# Fitting a nanobody to a bacterial four-helix bundle

The residue that stands out at this site is a phenylalanine on one of the target's helices, with an oily patch around it and charged side chains farther out. The target is a bacterial four-helix bundle protein, and the binder is a nanobody.

Target sequence: MKRQSDENNPVLTKSYDFALKIIEVYKILSDNKEYVLSKQVLRSGTSIGANVEEGIGGHTLRDFAAKFSIAYKEARESKYWLRLLRDSNYLKPEIANTRINDCEELIRLIGAILRTTKQKIADEEKKKNTKNTE

Starting nanobody: QVQLAESGGGLVQAGGSLRLSCAASGRTDGILEMGWFRQAPGKERDFVAGIDVVSGTTYYADSVKGRFTITRDNYKNTLYLQMDSLKPEDTAVYYCKGSIFDVDTISFYNVWGQGTLVTVSS

Folding the sequences together gives this model.
């Protein structure tokens, strides 16, 4: 049974769809006997949505920020692997550029959420430290 | 809380144009996506067009691609739908939707406007 509210969440939807597209990239590379870089991009590209899921399932703002920070780093790593695969001619530029654009959208979306989240954490830390010194 | 208010609906002849507006108010700093949906009498609510507020990337249903243009004014927090080459089958109540991240409650939710009627006469 689908969880409609979670599936309508843009960060969940986009990260899951990206993971599916990365699995397709992995299959293309594996069919062409590329077994090393393909595993790297598979791990990083599918880890984005996994960490988003864990962050949303967490109980604190700090847990949320920690998981989204990992998702952000995995998205940047995935972009690196896709650029490498394109520029080394393992992956056609047509396919690679589309996946790089998808990855950049995730970087921007997760980055915006993180910016707001980290500011809130910083504000709460100032408030807590001020209270402790009074 | 985010509130959305649509305007710009009305009666127009086939082949004509109309521009819808959706003003966002309240706690708008968490808006991630906005979009337009429509519902004809007796039918399900269908996606029309959307925009990723952060990246500016736009999306269109196949039925409106090339005829409708979605834009957003970041300063006014207002979403627009320019509808050109209108057809009788475009007749519907048009709804604005926003997808929101609320950092205070660590939650994601959607908000809908009340709708604006567009009638395209043959």
């Amino acid at each position: 049974m689908k969880r409609q509210s979670d599936e309508n969440n843009p960060v969940l939807t986009k990260s899951y769809d990206f993971a599916l597209k990365i699995i397709e990239v992995y299959k293309i590379l594996s069919d062409n006997k590329e077994y090393v870089l393909s595993k790297q991009v598979l791990r990083s590209g599918t880890s984005i949505g996994a960490n988003v899921e864990e962050g949303i399932g967490g109980h604190t703002l700090r847990d949320f920020a920690a998981k989204f920070s990992i998702a952000y780093k995995e998205a940047r790593e995935s972009k690196y692997w896709l650029r490498l695969l394109r520029d080394s001619n393992y992956l056609k530029p047509e396919i690679a550029n589309t996946r790089i654009n998808d990855c950049e959208e995730l970087i921007r979306l997760i980055g915006a959420i993180l910016r707001t989240t980290k500011q809130k954490i910083a504000d709460e830390e100032k408030k807590k430290n001020t209270k402790n010194t009074e | 809380q985010v509130q959305l208010a649509e305007s710009g609906g009305g009666l127009v002849q086939a082949g004509g144009s109309l521009r819808l507006s959706c003003a966002a108010s309240g706690r708008t700093d968490g808006i991630l996506e906005m979009g337009w949906f429509r519902q004809a009498p007796g039918k399900e609510r269908d996606f029309v067009a959307g925009i990723d507020v952060v990246s500016g990337t736009t999306y269109y249903a196949d039925s409106v691609k090339g005829r409708f243009t979605i834009t957003r004014d970041n300063y006014k927090n207002t979403l627009y739908l320019q509808m050109d080459s209108l057809k009788p089958e475009d007749t519907a109540v048009y709804y604005c939707k926003g997808s929101i991240f609320d950092v205070d409650t660590i939650s994601f939710y959607n908000v809908w406007g009340q709708g604006t009627l567009v009638t395209v006469s043959s």

All structures and binding outcomes here are computed, not measured. Numbering runs sequentially along each chain, with no antibody scheme. Substitutions are always in the binder, and each mutant is built on, and compared with, the best design so far.

## The patch around target Phe64

The first mutant combines Ile106 to Leu and Phe108 to Tyr. Its predicted hold on the target is far looser. In the starting design, both CDR3 residues lean on target Phe64, and Phe108 also reaches Asn9, Val11, Ile56 and Ile113. The mutant cannot be placed reliably, but a hydroxyl may be costly among such oily neighbors.

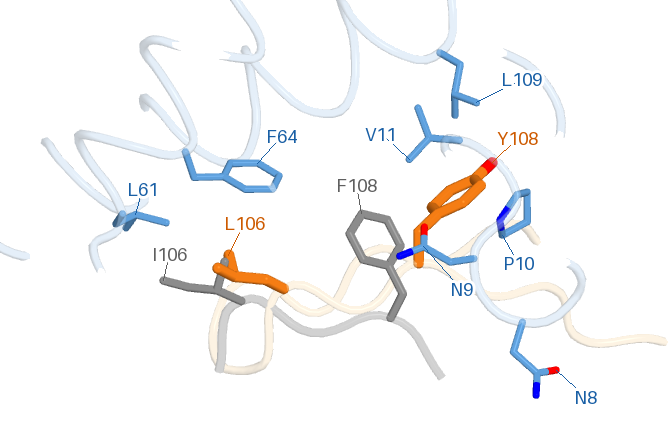
Phe108 to Tyr and Ile106 to Leu near target Val11, Leu61 and Phe64, with old side chains gray, new ones orange and target residues blue. The close-ups each come from a single predicted structure, whose polar contacts are dashed; some don't hold up in repeat predictions, and the text doesn't count them.

Thr57 to Arg, Val103 to Ser and Ile106 to Leu together likely disfavor complex formation. In CDR2, Arg57 forms salt bridges with target Asp102 and Glu105, where threonine hydrogen-bonded to Glu105. In CDR3, Ser103 loses target Thr117 and Lys120, and Leu106 loses Thr60. The new charge pairs apparently do not pay for the other changes.

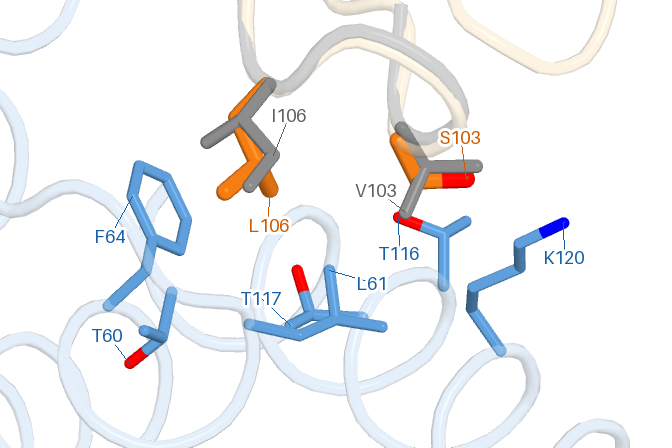
Ile106 to Leu and Val103 to Ser beside target Leu61, Phe64, Thr116 and Lys120.

In this binder, Leu32 to Gly with Ile106 to Thr is predicted to reduce binding sharply. Leu32, in CDR1, normally covers target Pro10, Leu109 and Ile113. No dependable placement emerges, though stripping hydrophobic surface from two loops at once is a plausible cause.

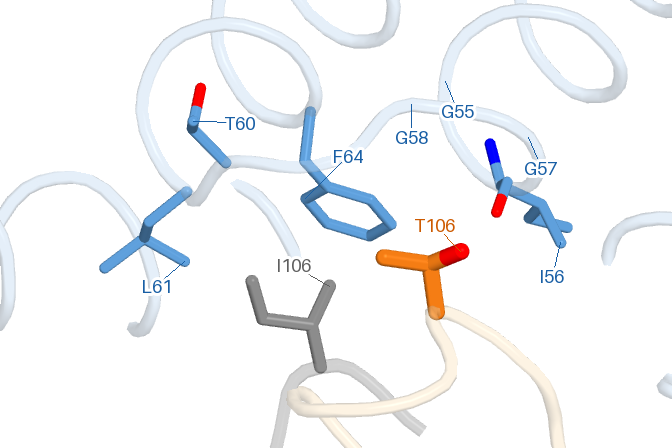
Ile106 to Thr near target Thr60, Leu61 and Phe64, with the mutant laid onto the earlier design's pose.

## Target Lys14, Glu105 and nearby Pro10

With Asp52 to Ile and Thr57 to Gln, the modelled grip is firmer. Asp52 pairs with target Lys14 but also sits close to the like charge of Glu105. Ile52 rests against both, and Gln57 touches Glu105 without threonine's hydrogen bond. Binder Glu33 also loses its Lys14 salt bridge, and Tyr59 its Glu105 hydrogen bond. Relieving the repulsion may outweigh these losses. Both substitutions carry forward.

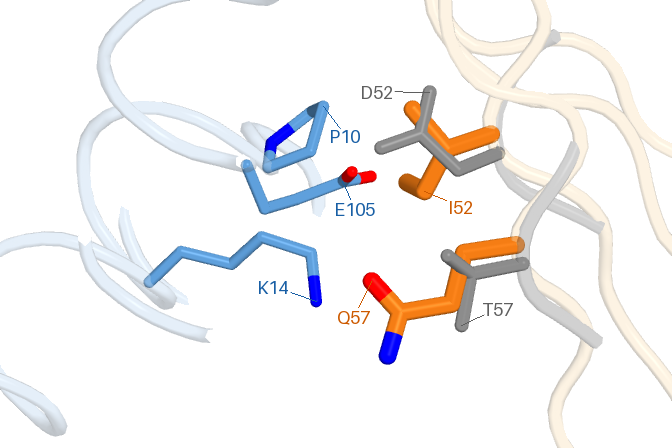
Asp52 to Ile and Thr57 to Gln beside target Pro10, Lys14 and Glu105.

Lys97 to His plus Ser99 to Thr likely works against complex formation. At the base of CDR3, histidine gives up lysine's faint contact with target Asn8, while threonine sits on Pro10 as serine does. Such small contact changes do not really explain the result.

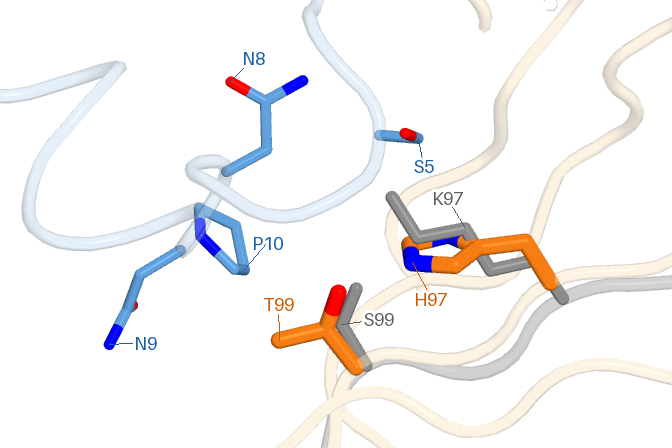
Ser99 to Thr and Lys97 to His near target Asn8, Asn9 and Pro10.

## Along the target helix from Glu105 to Lys120

Ser55 to Ala, Val103 to Ala and Ile106 to Arg are expected to reduce binding. Ala55 trades a hydrogen bond to target Glu105 for contact with Arg108, Ala103 lets go of Leu61 and Thr117, and binder Ile52 leaves Lys14. Arg106 keeps isoleucine's neighbors and hydrogen-bonds to the backbone of target His59, but its charge may sit poorly beside Leu61 and Phe64.

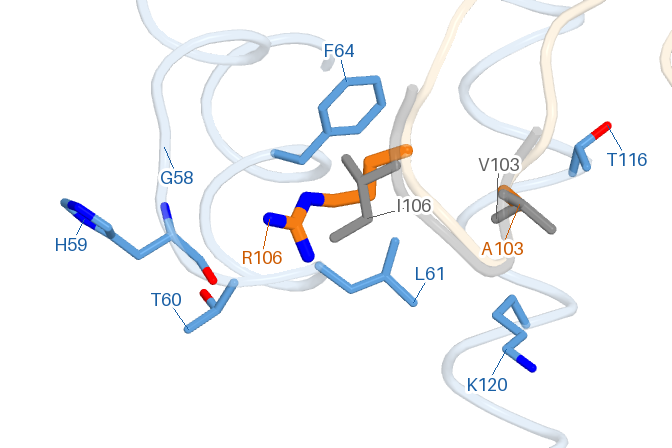
Ile106 to Arg and Val103 to Ala near target His59, Leu61, Phe64 and Thr116.

The mutant with Ile52 to Lys and Val103 to Tyr has a much looser predicted hold. It settles into no trustworthy arrangement. Lysine could be repelled by target Lys14, and tyrosine could crowd the space valine occupies against target Leu61, Thr116, Thr117 and Lys120.

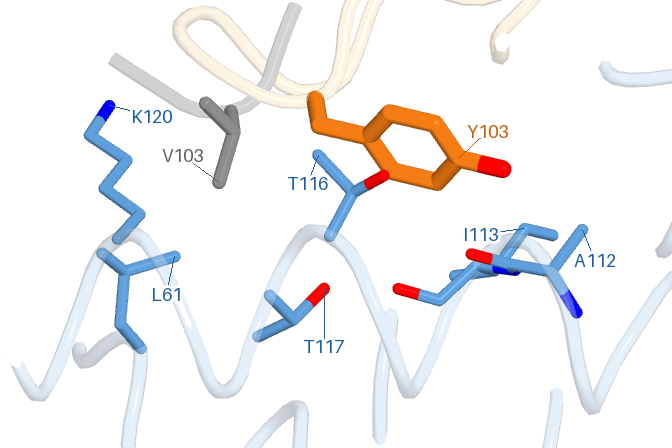
Val103 to Tyr among target Leu61, Thr116, Thr117 and Lys120.

Leu32 to Glu, Val54 to Ile and Ser55 to Thr likely make the complex less favorable. Glu32 keeps target Pro10 but loses Leu109 and Ile113, poor partners for a carboxylate. Ile54 gains Leu109 and a backbone hydrogen bond with Arg108, while Thr55 swaps the Glu105 hydrogen bond for contact with Arg108. The lost leucine is a reasonable suspect.

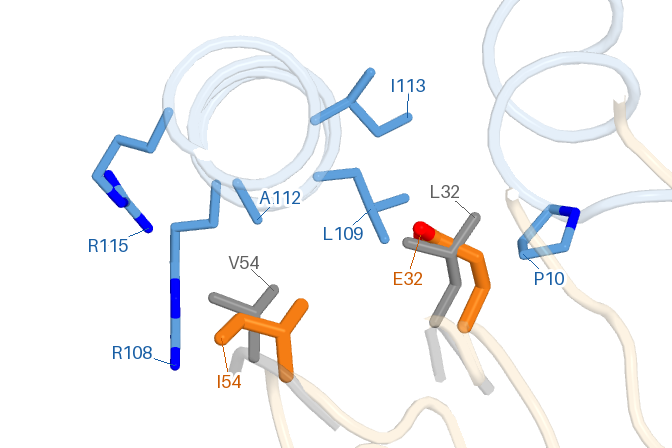
Val54 to Ile and Leu32 to Glu near target Pro10, Arg108, Leu109 and Ile113.

Val54 to Phe, Val103 to Leu and Phe108 to Tyr cut predicted binding steeply. All three add bulk at existing contacts, including the one Val54 makes with target Arg108 and Ala112. Crowding is plausible, but there is no credible complex to inspect.

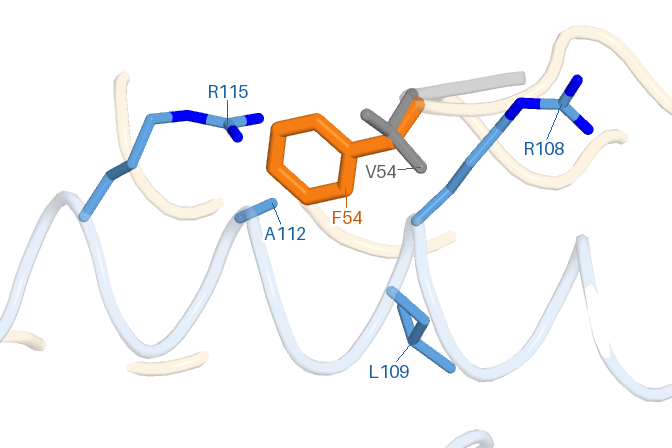
Val54 to Phe near target Arg108, Leu109 and Ala112, with the mutant laid onto the earlier design's pose.

With Ser99 to Val and Val103 to Leu, the computed hold is far looser, and again the placement is uncertain. Valine may overfill the spot against target Pro10, or leucine the one against Thr116 and Lys120. Every enlargement at position 103 so far accompanies a large drop, though always alongside other substitutions.

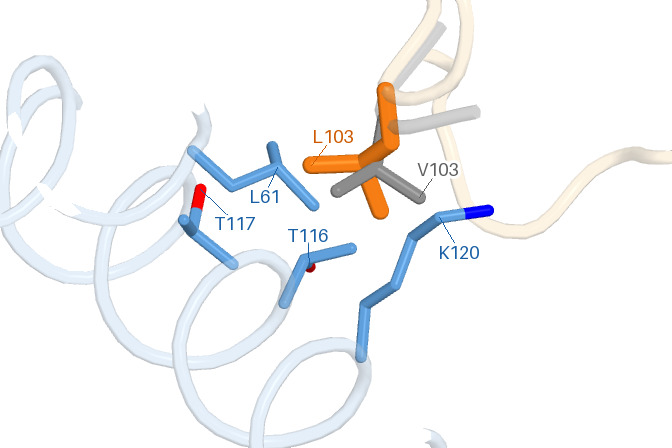
Val103 to Leu beside target Leu61, Thr116, Thr117 and Lys120.

## Between target Val11 and Phe64

Tyr59 to Asp with Phe108 to Trp likely disfavors the complex strongly. The binder shifts, and Asp59 touches target Met1 where tyrosine hydrogen-bonded to Lys14. Trp108 keeps most of phenylalanine's neighbors but loses target Ile113, and binder Ile106 leaves Thr60. The larger ring may not seat as well.

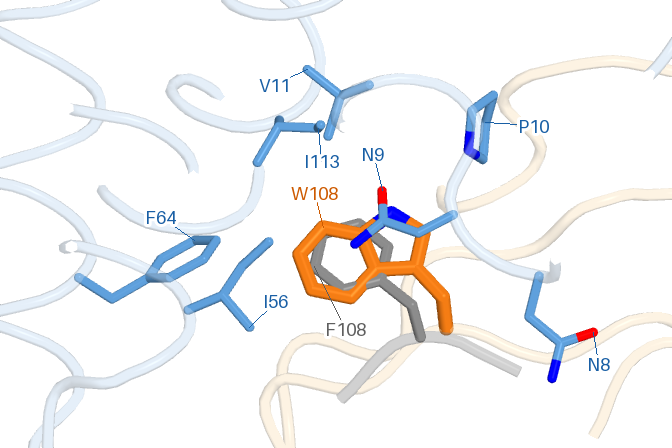
Phe108 to Trp among target Asn9, Val11, Ile56, Phe64 and Ile113.

Phe101 to Ser, Phe108 to Arg and Asn110 to Thr are predicted to reduce binding greatly. The nanobody docks differently, with Arg108 forming a salt bridge to target Glu53. Ser101 and Thr110 find no lasting partners, whereas Phe101 lay against target Phe64 and Ile113 and Asn110 grazed Asn8. Removing both rings probably removes the anchor.

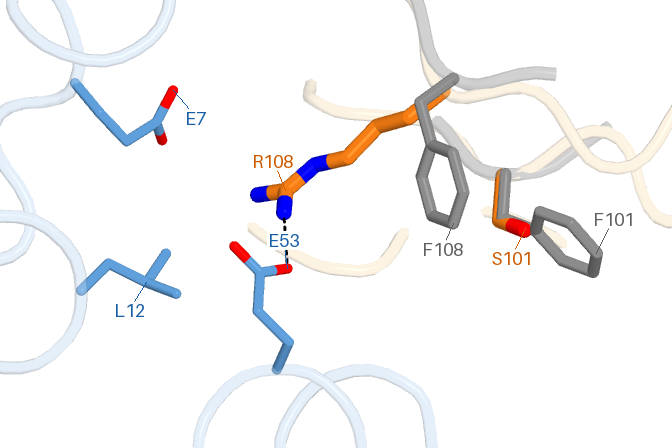
Phe108 to Arg and Phe101 to Ser with target Glu7, Leu12 and Glu53, the old binder laid onto the new pose.

## The rim and the target's N-terminal loop

Ser55 to Ala, Val103 to Ala and Asn110 to Ser give a firmer predicted hold. Ala55 lies against target Glu105 and Arg108, Ala103 keeps Thr116 and Lys120, and Ser110 turns a glancing contact with Asn8 into a hydrogen bond. Binder Tyr59 gains a hydrogen bond to Glu105, and Lys97 one to the Glu7 backbone.

The same alanines appeared in the weaker Arg106 mutant, so the difference lies in keeping Ile106, adding Ser110, or both. All three substitutions carry forward.

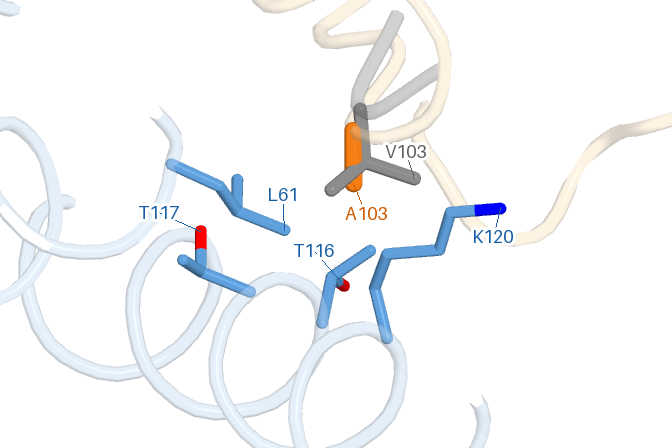
Val103 to Ala beside target Leu61, Thr116, Thr117 and Lys120.

Ile52 to Asp with Ala55 to Gly likely disfavors complex formation. Binder Asp52 and Glu33 regain salt bridges with target Lys14, but aspartate again sits near Glu105 and lacks isoleucine's contact with Leu109. Gly55 only brushes Arg108, while binder Val54 loses Ala112 and Gln57 loses Glu105. Nonpolar contact seems more valuable here than charge pairing.

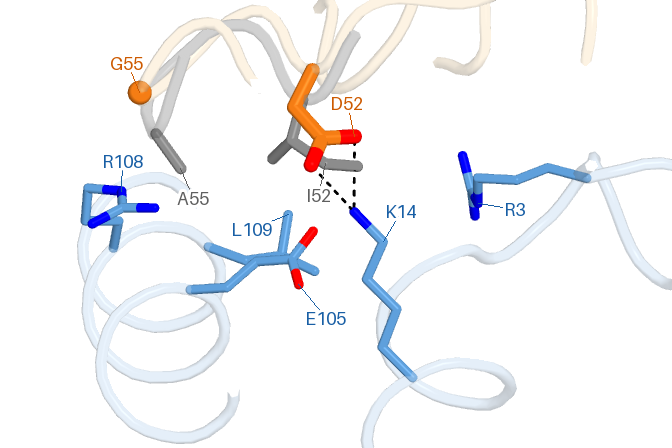
Ile52 to Asp and Ala55 to Gly near target Lys14, Glu105, Arg108 and Leu109.

Lys97 to Leu, Ser99 to Asp and Phe108 to Glu are expected to weaken binding severely. No convincing complex forms in the prediction. Leucine cannot supply lysine's hydrogen bond to target Glu7, and the two carboxylates would face a largely nonpolar surface around Pro10, Val11 and Phe64.

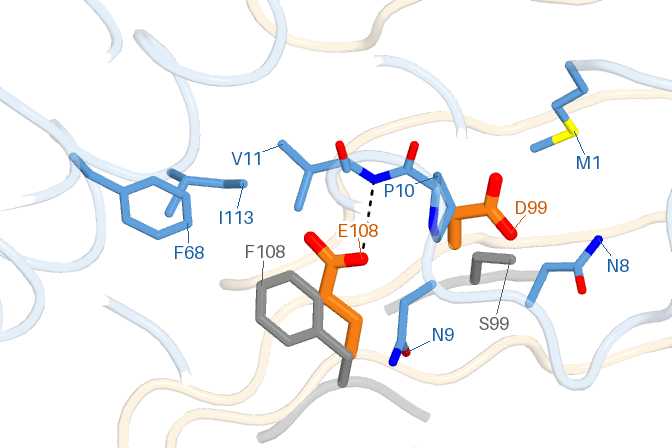
Phe108 to Glu and Ser99 to Asp near target Pro10, Val11, Phe68 and Ile113.

With Gln57 to Ser and Ala103 to Gly, the modelled hold is firmer. Ser57 hydrogen-bonds to target Glu105, which glutamine only touched. Gly103 just skims Thr116 and Lys120, and binder Ile106 loses Thr60. The hydrogen bond may help, or glycine may let CDR3 settle more comfortably. Both substitutions are kept.

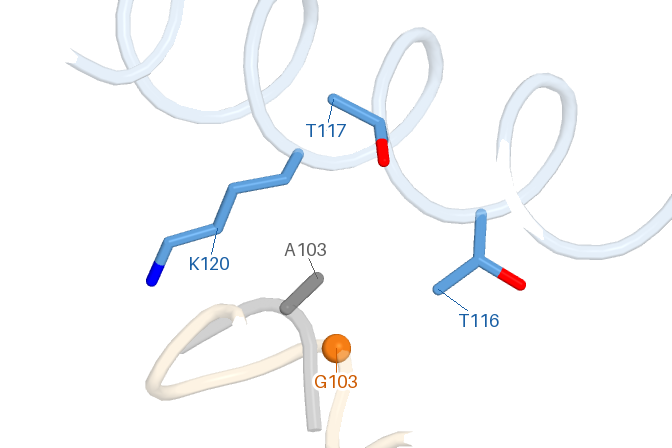
Ala103 to Gly beside target Thr116, Thr117 and Lys120.

## What the target wants

That last mutant is the best overall, with a confidently modelled interface and far stronger predicted binding than the start. It carries Asp52 to Ile, Ser55 to Ala, Thr57 to Ser, Val103 to Gly and Asn110 to Ser.

Final nanobody: QVQLAESGGGLVQAGGSLRLSCAASGRTDGILEMGWFRQAPGKERDFVAGIIVVAGSTYYADSVKGRFTITRDNYKNTLYLQMDSLKPEDTAVYYCKGSIFDGDTISFYSVWGQGTLVTVSS

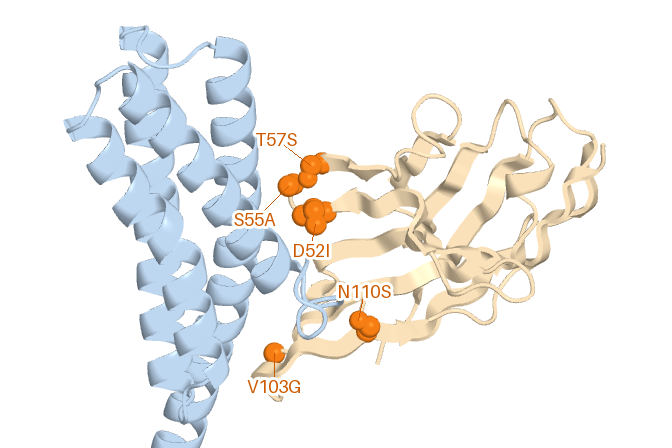
The final complex, with the target pale blue, the binder pale orange and side chains that differ from the start as orange spheres.

Since substitutions always come in groups, single-position preferences are inferences. The predictions favor a hydrophobic core of binder Leu32, Phe101, Ile106 and Phe108 over target Pro10, Val11, Ile56, Leu61, Phe64, Leu109 and Ile113. Every mutant that alters one of those binder residues fares worse.

Around target Lys14, Glu105 and Arg108, they favor nonpolar Ile52, compact Val54 and Ala55, and neutral hydrogen bonds from Ser57 and Tyr59. Serine suits position 99 against target Pro10 and position 110 beside Asn8, with binder Lys97 retained. Alanine or glycine suits position 103.

They argue against charge at 52 or in the hydrophobic core, extra bulk at 54, 99 or 103, and salt bridges gained at the expense of nonpolar contact.